Editing a minibinder against transmembrane protein 254

The target was transmembrane protein 254 from Anolis carolinensis.

Target sequence: MAAATRDPSTYFRRPKGYVMLLIAAGMGYYSWAFFAPASIPYDSLGPLGTFTKFLVEKHNAPFKMGYFISWAIHLGEALYALKLCTNKGVTDSITRLLWFVQTFAFGMFSLYHLLTYKPLRKASDGYKQKTK

Starting binder sequence: SPEVEEFIPMKIRFMGYLYNLAQAIKERIRERYAGDPELAEKLAEEVQVLAPIVLLGQAIALFLFIGMAKEEEAEEEEEEEENN

In silico complex, binder last:
């Protein structure tokens, strides 16, 4: 009974909703500026729009390279998530895929649940808890 | 958690690696195009713009990550003590 709630093989958590919204908005805006910069209402976005327009018009190559590098970093973090799954006993294939996809989308903001997860408590730690 | 305590320095080292790589690339550009200094500095400027785009994003993300990870660890420790 208690073991089912602590079984690490299918452990999965999503980020808080507001975190998901903020990351999606930020990456979505960068994607918008990467793929369709002419359609951005720069004048309605204040200093953010001015800065974005400057990069798109005067420094387009590094702006686009930064977009690619950001996704490459997310890929590295998603691969690291798979390593963490293995190390922490998250062995279910679908669960591992969910961690990979979520971490690719949200990067470190997906990883913090997995990094803080303590699965070893279920098996032996309950019996070998600290002496008081 | 030990994984969080290992992850944070690893990201900091990665950010330092990226900074050093950007400086090395700028120097390589100046050497490669030494015969055309105007072009060399134009290309080095592009790397100089790229580096802060990437590094600032990583620094902000890591700062927010640290706060969220510490909060999550505190919640898990309280749950463990309640179950003991």
């Amino acid at each position: 009974m208690a073991a089912a709630t602590r079984d690490p093989s299918t452990y999965f958590r999503r980020p808080k909703g507001y975190v998901m919204l903020l990351i999606a908005a930020g990456m979505g805006y960068y994607s918008w500026a990467f793929f369709a910069p002419a359609s951005i209402p720069y004048d309605s976005l204040g200093p953010l729009g001015t800065f974005t327009k400057f990069l798109v018009e005067k420094h387009n190559a590094p702006f686009k390279m930064g977009y690619f590098i950001s996704w490459a970093i997310h890929l590295g973090e998603a691969l690291y998530a798979l390593k963490l799954c293995t190390n922490k006993g998250v062995t279910d294939s679908i669960t591992r895929l969910l961690w990979f996809v979520q971490t690719f989308a949200f990067g470190m903001f997906s990883l913090y649940h997995l990094l803080t997860y303590k699965p070893l408590r279920k098996a032996s730690d309950g019996y070998k808890q600290k002496t008081k | 958690s030990p994984e969080v305590e290992e992850f944070i320095p690893m990201k900091i080292r990665f950010m330092g690696y990226l900074y050093n790589l950007a400086q090395a690339i700028k120097e390589r550009i100046r050497e490669r195009y030494a015969g055309d200094p105007e072009l060399a500095e134009k290309l080095a400027e592009e790397v100089q713009v790229l580096a802060p785009i990437v590094l600032l994003g990583q620094a902000i993300a890591l700062f927010l990550f640290i706060g969220m990870a510490k909060e999550e660890e505190a919640e898990e420790e309280e749950e463990e003590e309640e179950n003991n």

All structures were computed, so every effect on binding is a prediction rather than a measurement.

Trial 1. The binder edit Phe65Tyr produced a large predicted loss. In helix 2, the phenylalanine had rested against target Met108, Tyr112 and Leu115. A hydroxyl may be costly in such nonpolar surroundings, at least in this sequence, but the variant could not be placed reliably, leaving the cause uncertain. The starting design remained the parent sequence.

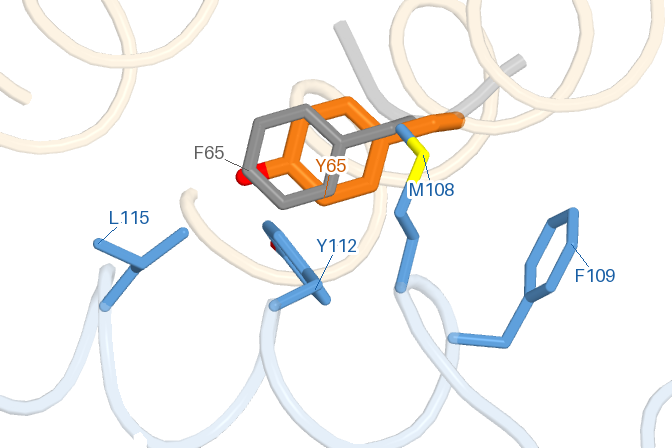
Phe65Tyr beside target Met108, Phe109, Tyr112 and Leu115, with the old side chain gray, the new one orange and target residues blue. Throughout, dashed lines are the polar contacts of just the one model drawn; some don't hold up in repeat predictions, and the text doesn't count them.

Trial 2. Leu50Phe, in helix 2, ranked far lower and was discarded. Leucine had touched target Pro62, Met65 and Ile69; phenylalanine exchanged Pro62 for Gly66, and binder Glu45 lost target His59. The ring may have been too bulky to sit against this target helix without shifting the binder.

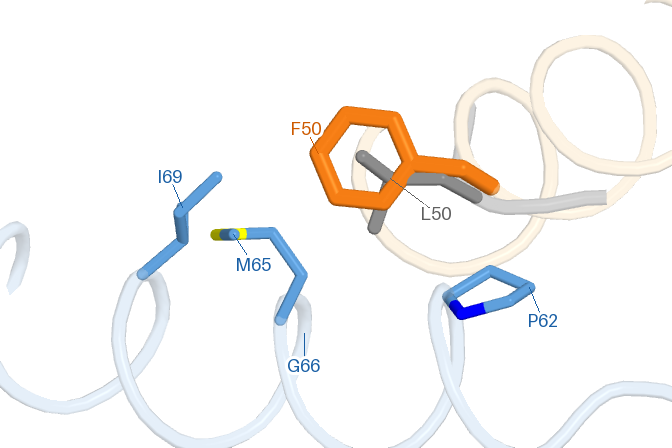
Leu50Phe with target Pro62, Met65, Gly66 and Ile69.

Trial 3. Leu50Thr ranked about level with the parent sequence and was not kept. The smaller threonine retained target Pro62 and Met65 but gave up Ile69. Binder Ile53, Met68 and Glu75 gained target Pro62, Val19 and Lys16, respectively, while binder Glu45 lost target His59. These changes may have offset one another.

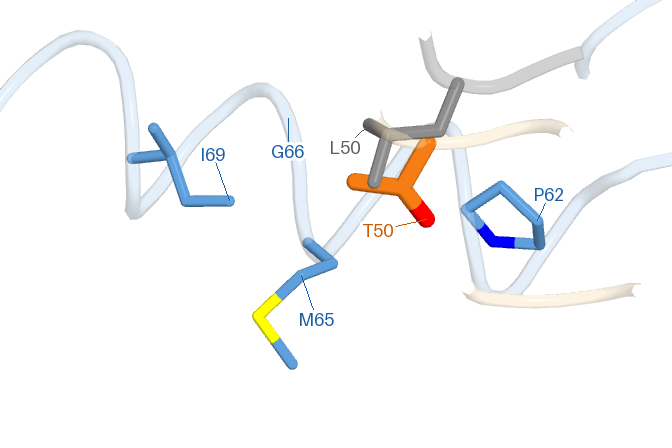
Leu50Thr with target Pro62, Met65, Gly66 and Ile69.

Trial 4. Glu5Pro + Pro9Gly + Phe65Tyr gave a predicted gain and became the parent sequence. Binder Tyr65 lay against target Met108 and Phe109, leaving Tyr112 and Leu115. Among other shifts, binder Val4, Ile53 and Met68 reached target Tyr112, Pro62 and Val19, respectively. Binder positions 5 and 9 had no lasting target contact before or after. Since Phe65Tyr alone had been unfavorable, relocating a proline and adding a flexible glycine may have adjusted helix 1 enough to accommodate it, though no single edit could be credited.

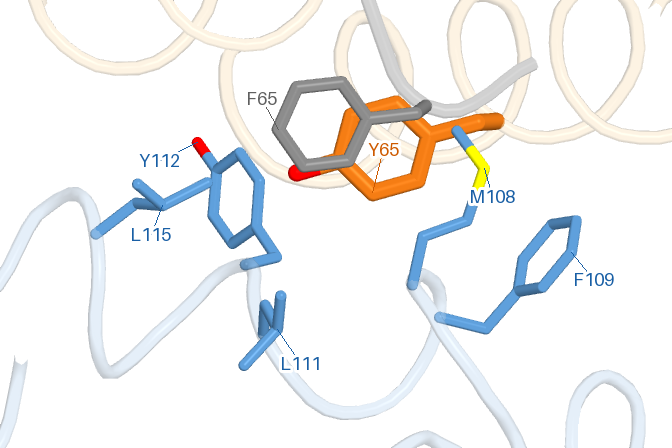
Phe65Tyr with target Met108, Phe109, Leu111, Tyr112 and Leu115.

Trial 5. Lys11Val was computed to be strongly unfavorable and was rejected. From helix 1, the lysine had formed a salt bridge with target Glu77 and leaned on Met108. The variant had no dependable placement, plausibly because short, uncharged valine could supply neither the charge nor the reach.

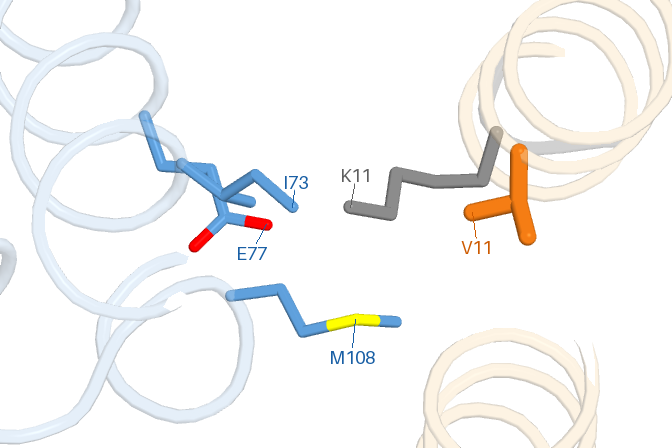
Lys11Val overlaid on the parent sequence's pose, with target Ile73, Glu77 and Met108.

Trial 6. With Gln58Met, the design was expected to be a much weaker binder, and the parent sequence stood. The helix 2 glutamine had contacted target Ile73, whereas the variant's position was uncertain. Methionine would ordinarily suit an isoleucine neighbor, so that contact did not explain the loss.

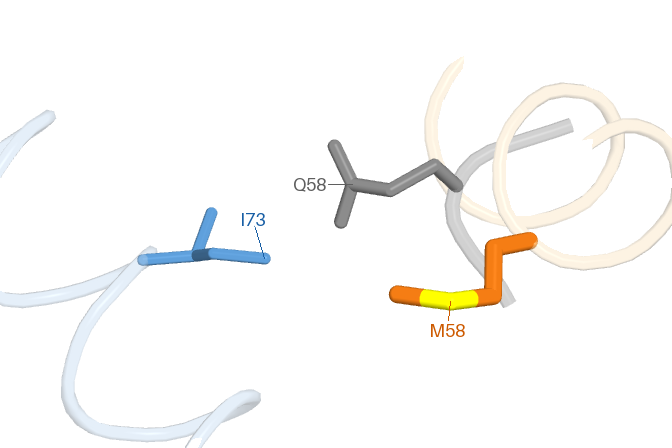
Gln58Met overlaid on the parent sequence's pose, with target Ile73.

Trial 7. Glu72Gln brought a large predicted loss and was dropped. The helix 2 glutamate had lain against target Lys16 and Tyr112. Glutamine kept Tyr112 and hydrogen-bonded to target His113 and Thr116, but left Lys16. A negative charge near that lysine may have mattered more than the added hydrogen bonds.

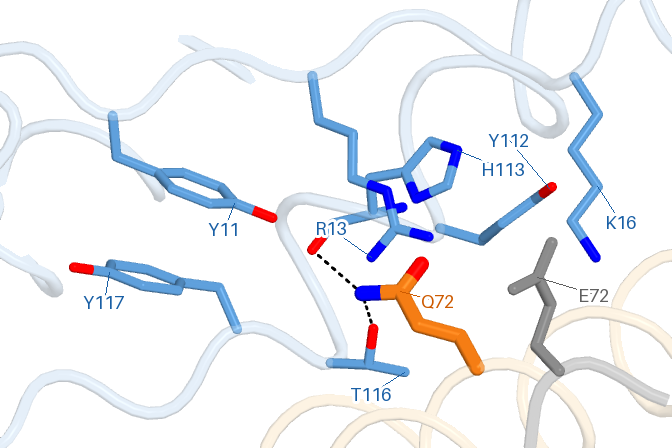
Glu72Gln with target residues including Arg13, Lys16, Tyr112, His113 and Thr116.

Trial 8. Leu50Thr, now made on the trial 4 design, ranked higher and joined the parent sequence. Threonine again kept target Pro62 and Met65 and relinquished Ile69, with no contact changes elsewhere. The contacts did not explain the gain, and the neutral result in trial 3 suggested that it depended on the surrounding sequence.

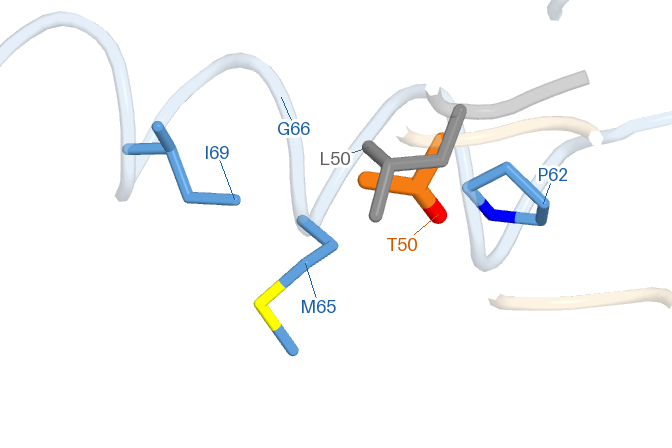
Leu50Thr beside target Pro62, Met65, Gly66 and Ile69.

Trial 9. Pro52Ala was computed to be favorable and was carried forward. Neither residue made a persistent target contact, but binder Leu64 newly reached target Leu22. Proline interrupts a helix's backbone hydrogen bonding, so alanine may have let helix 2 lie more regularly along the target.

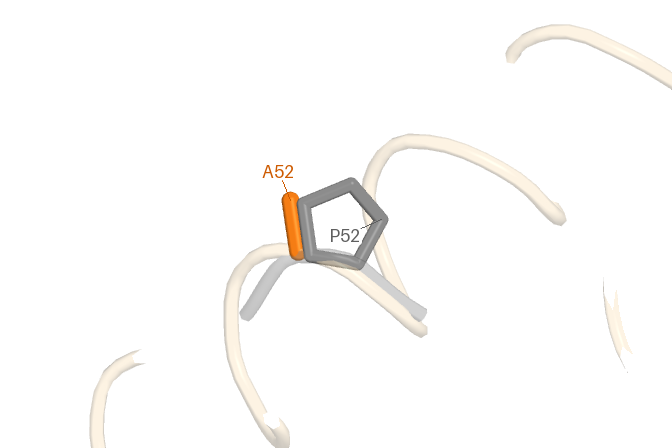
Pro52Ala, with no target residue near enough to be drawn.

Trial 10. Phe14Asn + Gln58Arg + Leu64Phe left the ranking essentially unchanged and was not adopted. In helix 1, binder position 14 lost target Ile73. Binder Arg58 kept Ile73 and added a salt bridge to target Glu77, while binder Phe64 preserved leucine's contacts with target Leu22 and Phe109. The bridge from binder Glu3 to target Lys118 disappeared. The new charge pair may have balanced the losses.

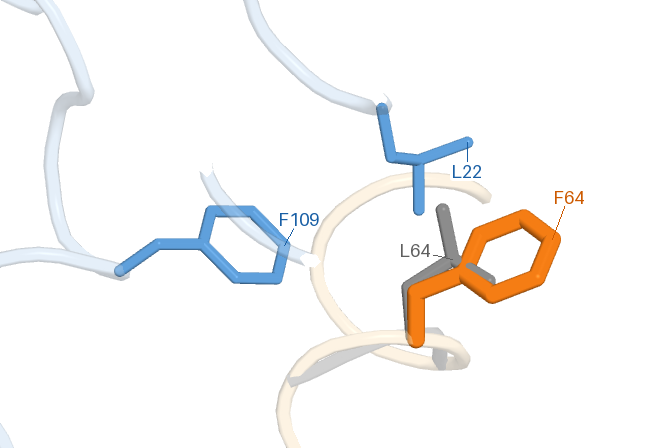
Leu64Phe with target Leu22 and Phe109.

Trial 11. Glu45Asn was computed to be about neutral, leaving the parent sequence in place. The helix 2 glutamate had only grazed target His59, and asparagine found no regular partner, suggesting a peripheral position. Binder Glu3 again lost its bridge to target Lys118, at little apparent cost.

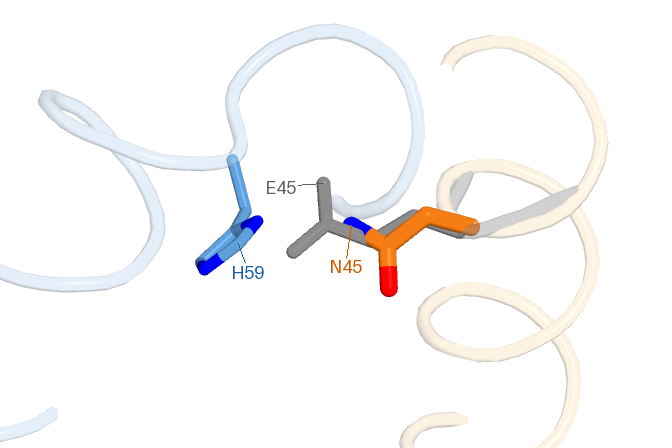
Glu45Asn with target His59.

Trial 12. Leu62Tyr + Tyr65His + Ala69Ser, all in helix 2, ranked far lower and was discarded. Binder Tyr62 merely brushed target Met108, where leucine had nestled, and binder Lys11 also lost Met108. Binder His65 touched target Met108, Phe109 and now Tyr112, and binder Ser69 kept alanine's contact with Tyr112. Greater polarity probably suited this hydrophobic patch poorly, although the edits' effects could not be separated.

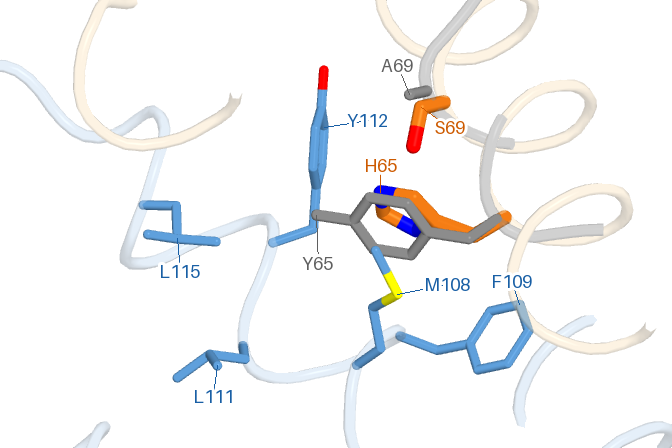
Tyr65His + Ala69Ser with target Met108, Phe109, Leu111, Tyr112 and Leu115.

Trial 13. Glu71Asp yielded no clear predicted change and was not retained. In helix 2, the shorter aspartate kept the hydrogen bond to target Tyr18, lost the packing against it and gained a salt bridge with target Lys16. Either acid appeared adequate here.

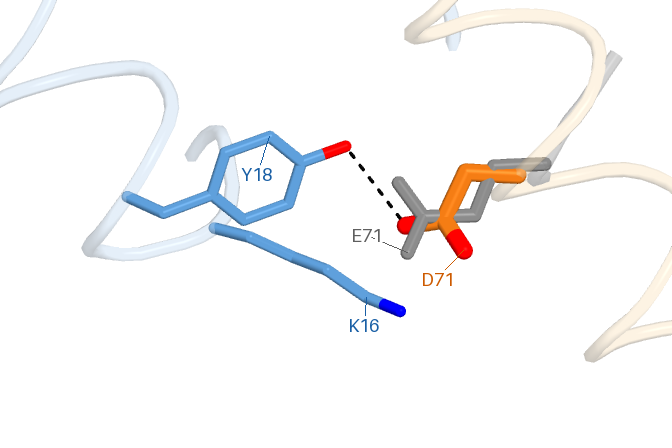
Glu71Asp with target Lys16 and Tyr18.

Trial 14. For Phe7Met + Phe14Asn + Leu64Ala, the result was a predicted loss, and the parent sequence stayed. In helix 1, binder Met7 kept target Met108, Leu111 and Leu115 but lost Tyr80, and binder Asn14 lost target Ile73. Binder Ala64 retained target Phe109 but fell short of Leu22. Reduced hydrophobic coverage was a likely cause, though no edit was tested alone.

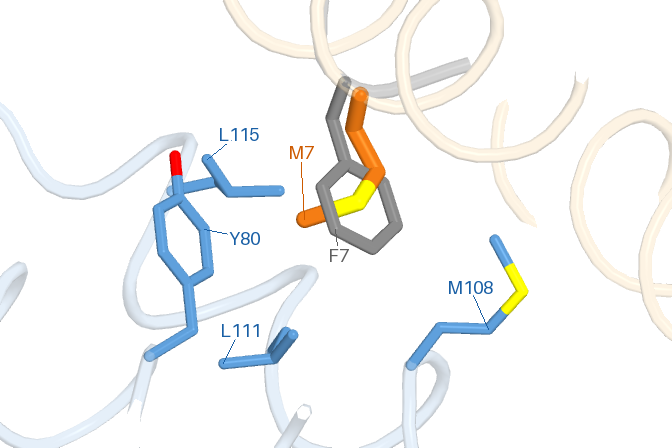
Phe7Met with target Tyr80, Met108, Leu111 and Leu115.

Trial 15. Leu64Trp + Met68Phe + Glu76Tyr was expected to give a weaker binder and was set aside. Binder Trp64 kept target Leu22 and Phe109, and binder Phe68 added Phe109 to methionine's contacts with target Val19 and Tyr112. Farther along helix 2, Tyr76 lost glutamate's hydrogen bond to target Tyr112. Binder Ala61 and Glu71 lost packing against target Phe109 and Tyr18, respectively, suggesting that the larger rings displaced their neighbors.

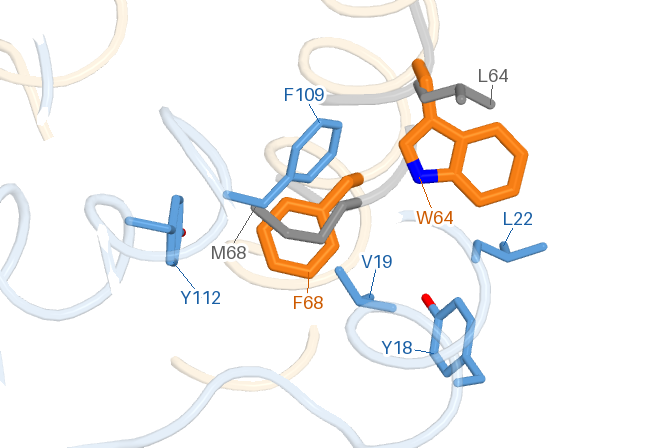
Leu64Trp + Met68Phe with target Tyr18, Val19, Leu22, Phe109 and Tyr112.

Trial 16. Glu3Leu + Val54Ala + Glu76Gln was computed to be unfavorable and was not kept. In binder helix 1, Leu3 still touched target Leu115 but could not pair with Lys118. In helix 2, Ala54 scarcely reached valine's partner, target Ile69, and Gln76 lost the hydrogen bond to target Tyr112. Because the Lys118 bridge had also vanished in neutral trials, the other losses may have mattered more.

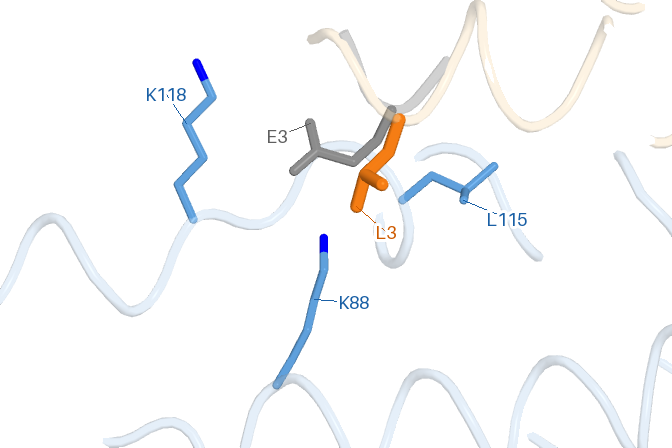
Glu3Leu with target Lys88, Leu115 and Lys118.

The best design came from trial 9. It carried Glu5Pro + Pro9Gly + Leu50Thr + Pro52Ala + Phe65Tyr, ranked far higher than the start and had a confidently predicted interface.

Final binder sequence: SPEVPEFIGMKIRFMGYLYNLAQAIKERIRERYAGDPELAEKLAEEVQVTAAIVLLGQAIALFLYIGMAKEEEAEEEEEEEENN

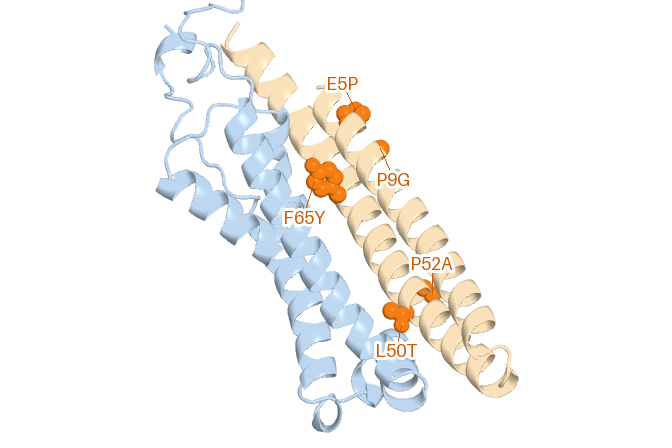
The final complex, with the target pale blue, the binder pale orange and side chains that differ from the start as orange spheres.

The predictions favored a largely hydrophobic binder face: Phe7, Leu62, Leu64, Tyr65 and Met68 around target Met108, Phe109 and Tyr112, and compact Thr50 with Ile53 and Val54 along target Pro62 to Ile69. Around it they favored positive Lys11 opposite target Glu77, Gln58 beside target Ile73, and acids at binder positions 71 and 72 near target Tyr18 and Lys16. Binder Glu76 may also have helped through its hydrogen bond. Away from the contacts, they preferred helix-forming Ala52 in the binder, and accepted Tyr65 only alongside Pro5 and Gly9. They argued against removing the charge at binder position 11 or 72, placing phenylalanine at 50 or methionine at 58, and making several hydrophobic interface residues smaller, bulkier or more polar at once.